Client: Which surface does this minibinder cover? The target is a bacterial Pleckstrin homology domain-containing protein from Nocardioides.

Target sequence: MATITVDGLTLRVTFPTREKVLGLVRDYEVPVSAVRGARQVGSWREDLRGLRVGLGLPGVWLLGRWISRGHRQLVALRRNRPAVYVVLRDQKYDELLIETPDPAGILARLPALS

Starting binder: MKLSKEEYEEYKSLIKKSKASNFDGDYDEYIIDYTAEDLKEAKKAAKERIKELKEEYPKSELKELVNLKAEKLKAEEEYYLKKKNELKNQ

This is the structural model for those sequences.
Amino acid sequence: MATITVDGLTLRVTFPTREKVLGLVRDYEVPVSAVRGARQVGSWREDLRGLRVGLGLPGVWLLGRWISRGHRQLVALRRNRPAVYVVLRDQKYDELLIETPDPAGILARLPALS
Amino acid sequence: MKLSKEEYEEYKSLIKKSKASNFDGDYDEYIIDYTAEDLKEAKKAAKERIKELKEEYPKSELKELVNLKAEKLKAEEEYYLKKKNELKNQ
């Protein structure tokens, strides 16, 4: 399972090795100061866009990068698992869509998107 | 890295669920919104990451995951061809 954590100054996304292979991803971190805002993921249709690099099991599991018109999303989503949607500034990824068992706890440590 | 028996069976089950999924539009609508430049970037990113993983892990550790990925890729191709044909007929 992908893991998202906030440890005061750093937002980290980590993956078990099997997911790095399946999703063609690596661990990623950014300063919390690069976060423009965050909310819960609404629907995959509304929040995802573009071409996938990685694993796509429709309706079940999305894991990888999504690319559209120079916009890049890092994605780790499982059906029926809550997830956070994080908007970044001036980073490799513009947005993170990461599953977490505690979205409220993550969001409490980040600016609200709206 | 070697999958446990439970992990391997879980991944095979997820692939089966995906093949049976009626997952209309959650994904395909966003694929339409891309450019030739996006496609070039996606292909390069995939190629580069695959090369890195092959250098980082022995082939024996990746074999089960490579097999699962090949099954998934085949299922994805079948699904997308089906959906593309359905959209053309609407």
């Amino acid at each position: 399972m992908a893991t998202i954590t906030v440890d005061g100054l750093t937002l980290r996304v980590t993956f078990p090795t099997r997911e790095k292979v399946l999703g063609l991803v690596r661990d990623y971190e950014v300063p919390v100061s690069a976060v423009r805002g965050a909310r819960q993921v609404g629907s995959w249709r509304e929040d995802l866009r573009g071409l996938r690099v990685g694993l796509g099991l429709p309706g079940v599991w999305l894991l990888g990068r999504w690319i559209s018109r120079g916009h890049r999303q890092l994605v780790a989503l499982r059906r029926n698992r809550p997830a956070v949607y994080v908007v970044l500034r001036d980073q490799k990824y513009d947005e993170l869509l990461i599953e977490t068992p505690d979205p409220a706890g993550i969001l409490a440590r980040l600016p609200a998107l709206s | 890295m070697k999958l446990s028996k439970e992990e391997y069976e879980e991944y095979k089950s997820l692939i089966k669920k995906s093949k049976a999924s009626n997952f209309d539009g959650d994904y395909d609508e966003y694929i339409i919104d891309y450019t030739a430049e996006d496609l070039k970037e996606a292909k390069k990113a995939a190629k580069e990451r695959i090369k890195e993983l092959k250098e980082e892990y022995p082939k024996s550790e990746l074999k089960e995951l490579v097999n699962l990925k090949a099954e998934k890729l085949k299922a994805e191709e079948e699904y997308y061809l089906k959906k593309k044909n359905e959209l053309k007929n609407q």

Consultant: It covers the target's nonpolar V21, L22, L24, L51, L55, L57 and W61, along with arginines such as R18, R26, R45, R52 and R69. All structures and outcomes here come from a prediction model, so real binding may differ.

Client: What does K72T/E76Y do to the binder?

Consultant: It is predicted to bind better and becomes the running best. T72 keeps the contact with target L55 and adds L57. Y76 trades a salt bridge to target R52 and a hydrogen bond to G56 for packing on P58. Nonpolar contact may suit this stretch, though neither change is isolated.

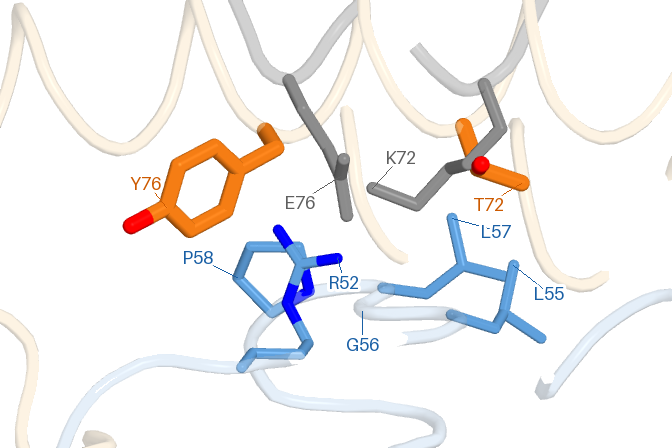
K72T/E76Y near target R52, L55, L57 and P58, with old side chains gray, new ones orange and target residues blue. Dashes in these pictures mark polar contacts in a single prediction; the text goes by what most predictions agree on, which may be fewer bonds.

Client: How about S18G/D33N on top of that?

Consultant: That design is predicted to bind worse. Binder S18 loses its packing on target L57 and V60 and its hydrogen bond to P58. Neutral N33 gives up the salt bridge to target R69 and a backbone bond to S68, and the binder shifts.

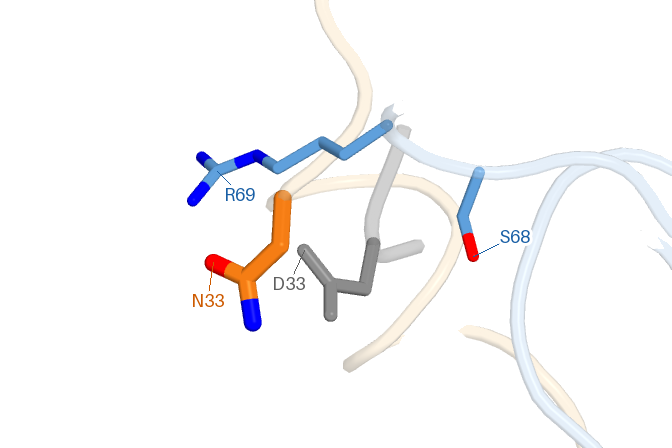
D33N beside target S68 and R69.

Client: And S18A/F23E?

Consultant: Predicted binding is about the same, so the running best stays. A18 only grazes target G56 and L57, and E23 loses the ring's packing on P58 and G59. Those contacts seem dispensable in this pose.

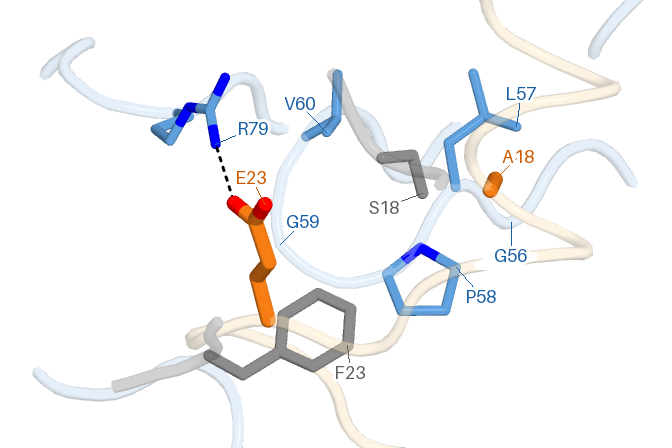
S18A/F23E with target G56, L57, P58, G59 and V60.

Client: What happens with D33G/A45E?

Consultant: It is predicted to bind far worse, and the model cannot place it with confidence. Glycine removes the charge that pairs with target R69, while glutamate adds bulk where alanine brushes target R65. Either could be responsible.

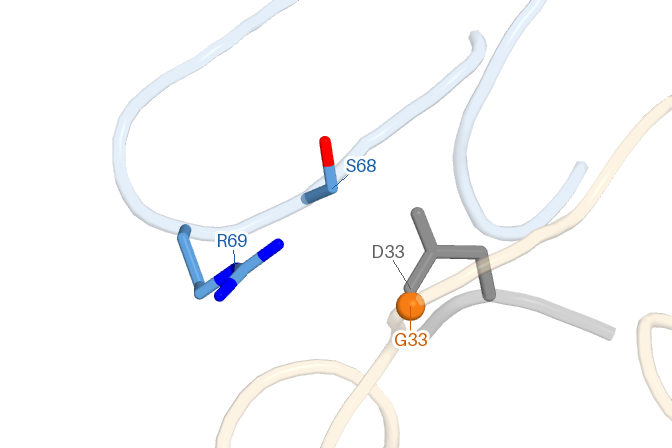
D33G with target S68 and R69.

Client: What about Y76W/Y79H?

Consultant: The pair is predicted to bind worse. Both tyrosines rest on target P58, whereas W76 lies against L51 and R52, and H79 finds no lasting partner. Uncovering the proline may be the cost.

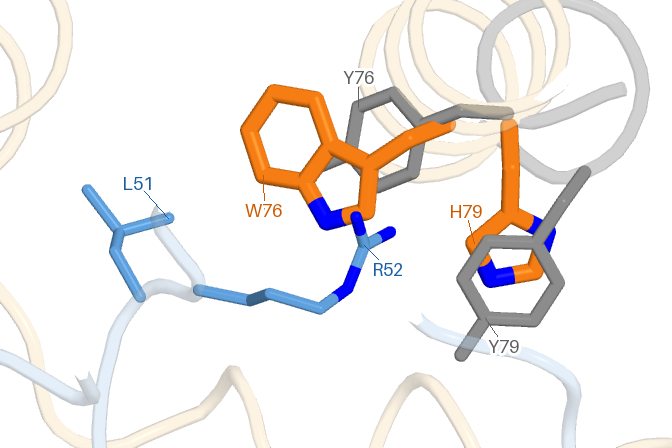
Y76W/Y79H near target L51 and R52, with the old binder laid onto the new pose.

Client: How does Y30F/E41A fare?

Consultant: It is predicted to bind worse. F30 loses the tyrosine's contact with target L48. A41 cannot form glutamate's salt bridge to target R72 and hardly reaches I67. Binder D33 also loses its links to target S68 and R69.

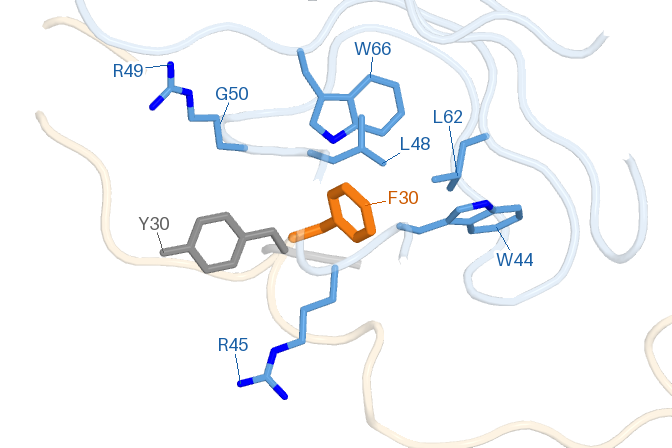
Y30F among target W44, R45, L48, R49 and G50.

Client: And Y11I/L14F in the first helix?

Consultant: This design is predicted to bind better and takes over as the running best. I11 keeps target R18 and L22, exchanging W61 for V21. F14 spans target L22, L57 and W61, where leucine meets V60 and W61. The binder repositions, and its K19 backbone now hydrogen-bonds to target R52 and G56. Moving the ring from position 11 to 14 plausibly fits this hydrophobic patch more closely.

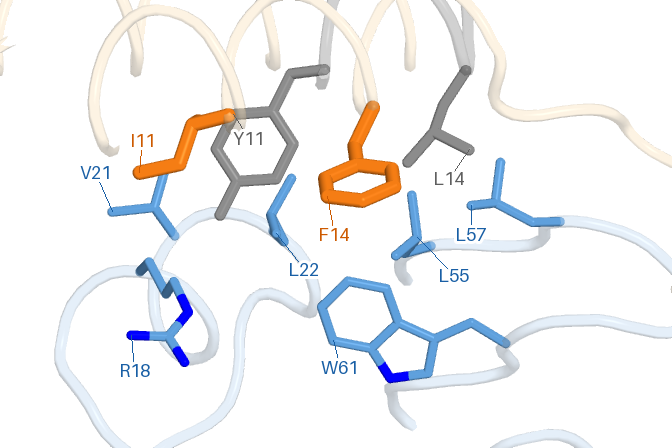
Y11I/L14F against target R18, V21, L22, L57 and W61, with the old binder laid onto the new pose.

Client: What comes of T35E/Y80V?

Consultant: It is predicted to bind far worse. E35 turns threonine's packing on target R69 into a salt bridge, but the shorter V80 loses target L51. The binder moves, taking I11 and F14 off target L22. The new charge pair apparently cannot offset the lost packing.

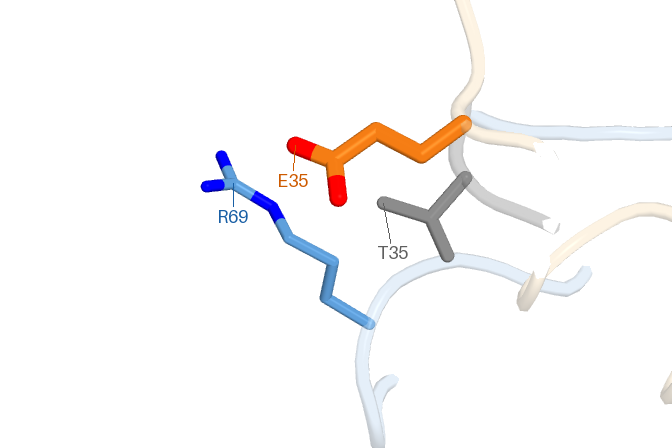
T35E beside target R69.

Client: And K17V/L73N?

Consultant: The design is predicted to bind far worse. Binder K17 only skims target G56 and L57, and V17 skims R79. Position 73 has no stable contact either way. These contacts don't explain the drop, but the pose changes, and I11 and F14 leave target L22.

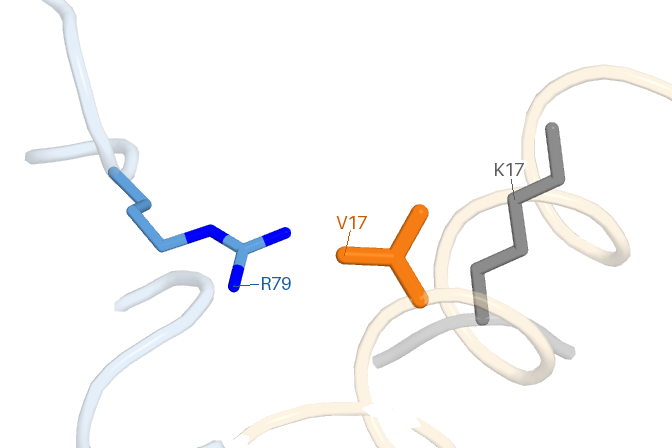
K17V near target R79, with the old binder laid onto the new pose.

Client: What does F14G/D24N give?

Consultant: A design predicted to bind worse. Glycine has no side chain to replace the ring on target L22, L57 and W61, and the binder shifts, breaking its K19 backbone bonds. D24 has only glancing contacts and N24 no steady ones, so the missing ring is the likelier cause.

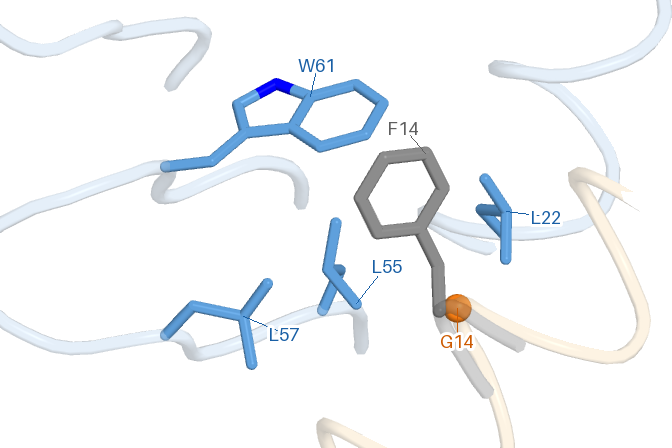
F14G with target L22, L55, L57 and W61.

Client: How about Y34I/P58S?

Consultant: It is predicted to bind better, and both changes join the running best. I34 keeps target L51 and adds G50, perhaps because a compact, branched side chain sits closer there. Binder position 58 stays clear of the target, though it could act indirectly. Elsewhere, binder V66 gains target V21, and K69 hydrogen-bonds to the backbone of target G54.

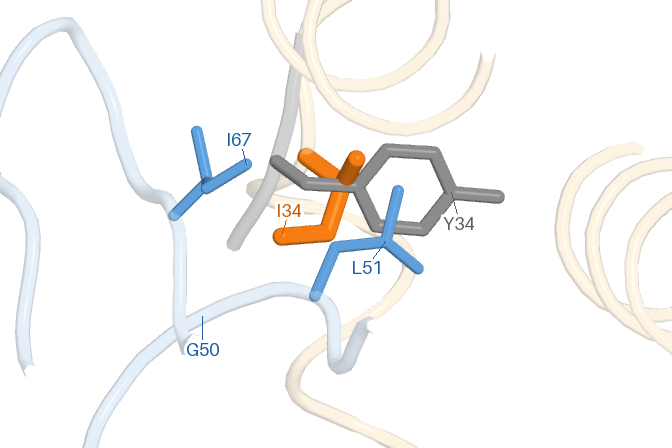
Y34I with target G50, L51 and I67.

Client: And S21L/F23E?

Consultant: This one is predicted to bind far worse. Binder position 21 loses its backbone bond to target R52, position 23 loses W44 and R45, and K19 detaches as the pose moves. F23E is tolerated earlier alongside S18A, but the ring has different partners now. The cause may be that new setting or the leucine.

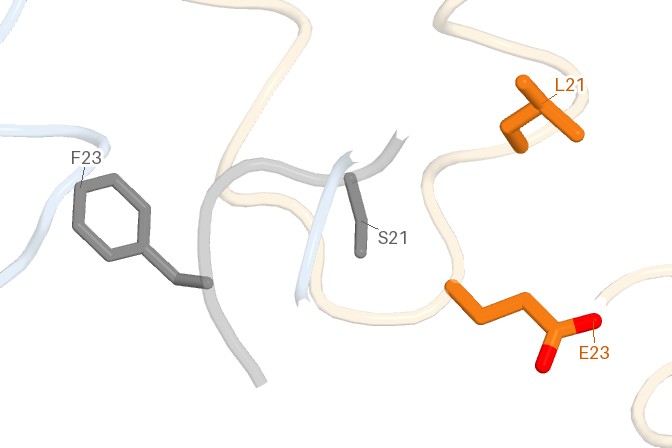
S21L/F23E, with the old binder laid onto the new pose and no target residue near enough to draw.

Client: What about I31G/E61W?

Consultant: It is predicted to bind worse. Neither position holds a contact with the target before or after, so the interface offers no explanation. Glycine might destabilize the binder's second helix.

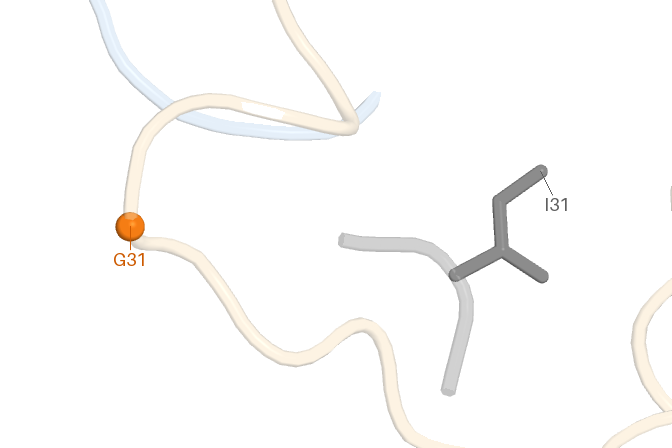
I31G, with the old binder laid onto the new pose and no target residue in range.

Client: How does D38K/K69M do?

Consultant: It is predicted to bind far worse, with no reliable placement. Binder D38 touches target S68 and hydrogen-bonds to the R69 backbone, so lysine would put like charges close together. Binder K69 rests on target L24 and bonds to the backbones of L22 and G54, which methionine's side chain cannot replicate. Both changes could hurt.

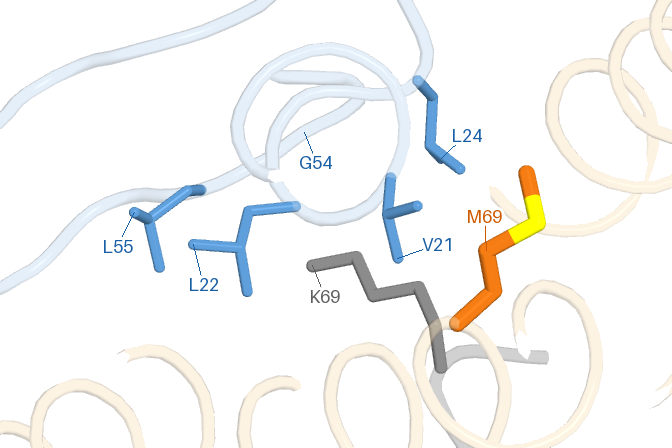
K69M with target V21, L22, L24, G54 and L55.

Client: And I32E/D33N?

Consultant: That pair is predicted to bind far worse. Position 32 makes no steady contact, and N33 keeps the backbone bond to target R69, so the local contacts say little. The binder does shift, pulling I11 off target R18 and L22, and F14 off L57.

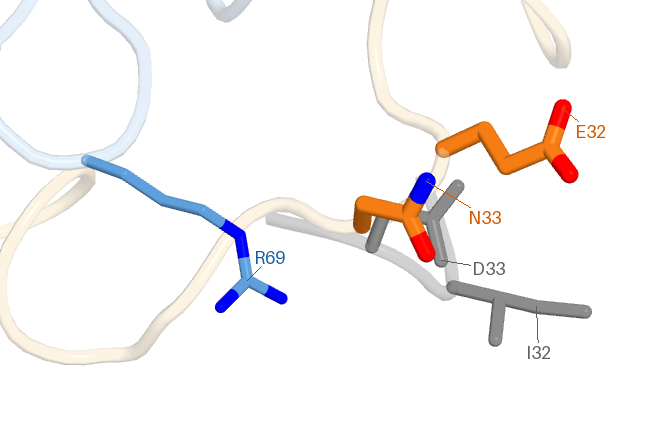
I32E/D33N near target R69.

Client: What does S18G/D33N do on the present running best?

Consultant: Here it is predicted to bind far worse. G18 lacks the hydroxyl that bonds to the backbone of target G56, and N33 only brushes R69. In the altered pose, I11 and F14 both lose target L22.

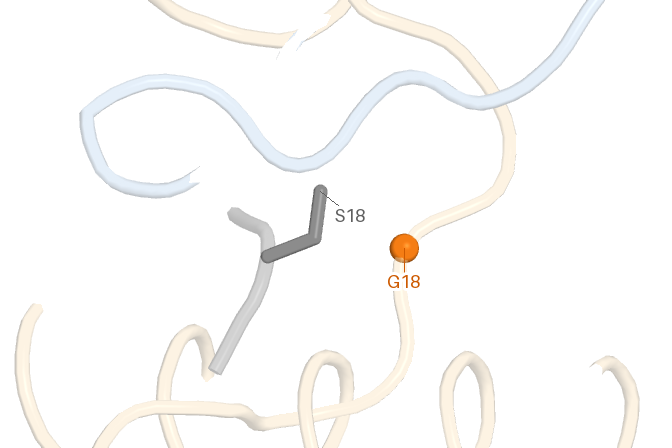
S18G, with the old binder laid onto the new pose and no target residue close enough to show.

Client: What about I11Y/F14A?

Consultant: It is predicted to bind far worse, and its pose is uncertain. Tyrosine replaces the isoleucine on target R18 and L22, while alanine is too small to span L22, L57 and W61. Earlier designs accommodate Y11 beside L14, so shrinking position 14 is a plausible cause.

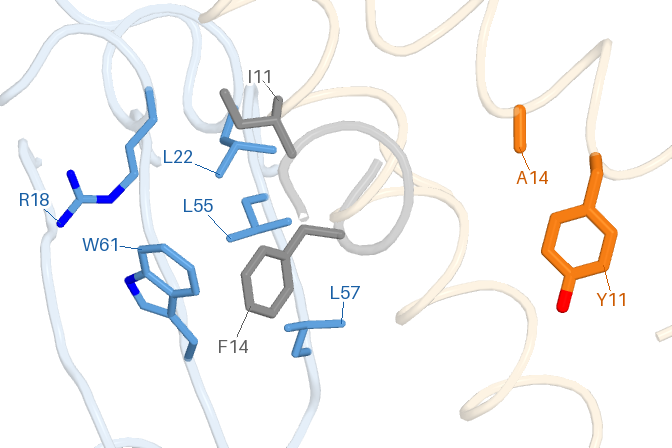
I11Y/F14A laid onto the earlier design's pose, with target R18, L22, L55, L57 and W61.

Client: And I11F/S18P?

Consultant: The result is predicted to bind far worse. F11 leaves target R18 and L22 for W61, and proline loses serine's bond to target G56. The binder moves, and F14 comes off L22 and L57. Two neighboring rings may crowd each other, or proline may distort the loop.

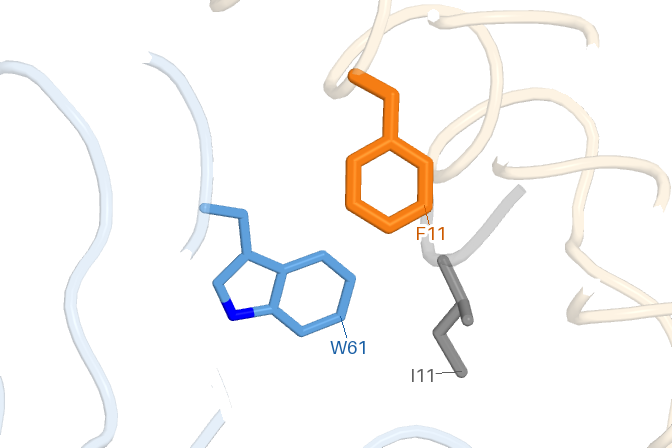
I11F beside target W61, with the old binder laid onto the new pose.

Client: Which design is best overall?

Consultant: The one combining K72T/E76Y, Y11I/L14F and Y34I/P58S. It is predicted to bind far better than the start, with a confidently modelled interface.

Final binder: MKLSKEEYEEIKSFIKKSKASNFDGDYDEYIIDITAEDLKEAKKAAKERIKELKEEYSKSELKELVNLKAETLKAYEEYYLKKKNELKNQ

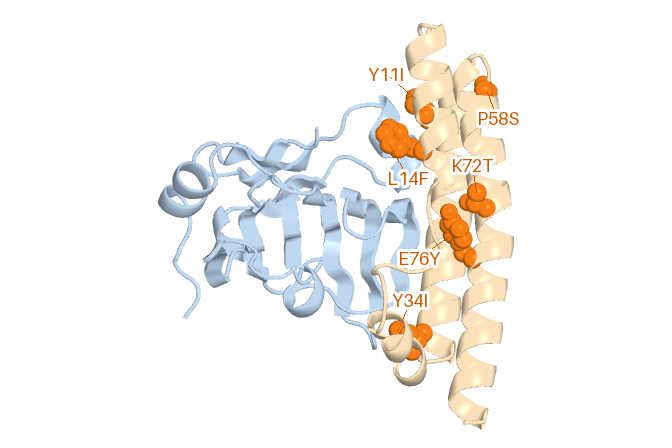
The final complex, target pale blue and binder pale orange, with side chains that differ from the start as orange spheres.

Client: So what does this target want from a binder?

Consultant: Changes come in pairs, so single-residue preferences are inferences. The predictions favor a branched hydrophobic residue at binder position 11 and an aromatic ring at 14, together covering target R18, L22, L57 and W61. They also favor nonpolar packing on target L51 from binder I34, L39, A42 and Y80.

Around those patches, they favor keeping the binder's loop from S18 to N22 hydrogen-bonded to target R52 and G56, with F23 on W44 and R45. Binder K69 supplies a donor to the target's backbone, and acidic D33, D38 and E41 sit near target R69 and R72.

They disfavor shrinking positions 14 or 80, putting glycine or proline at 18, and removing or reversing those acidic charges. Even positions with little target contact deserve caution, since changes there can displace the modelled binder.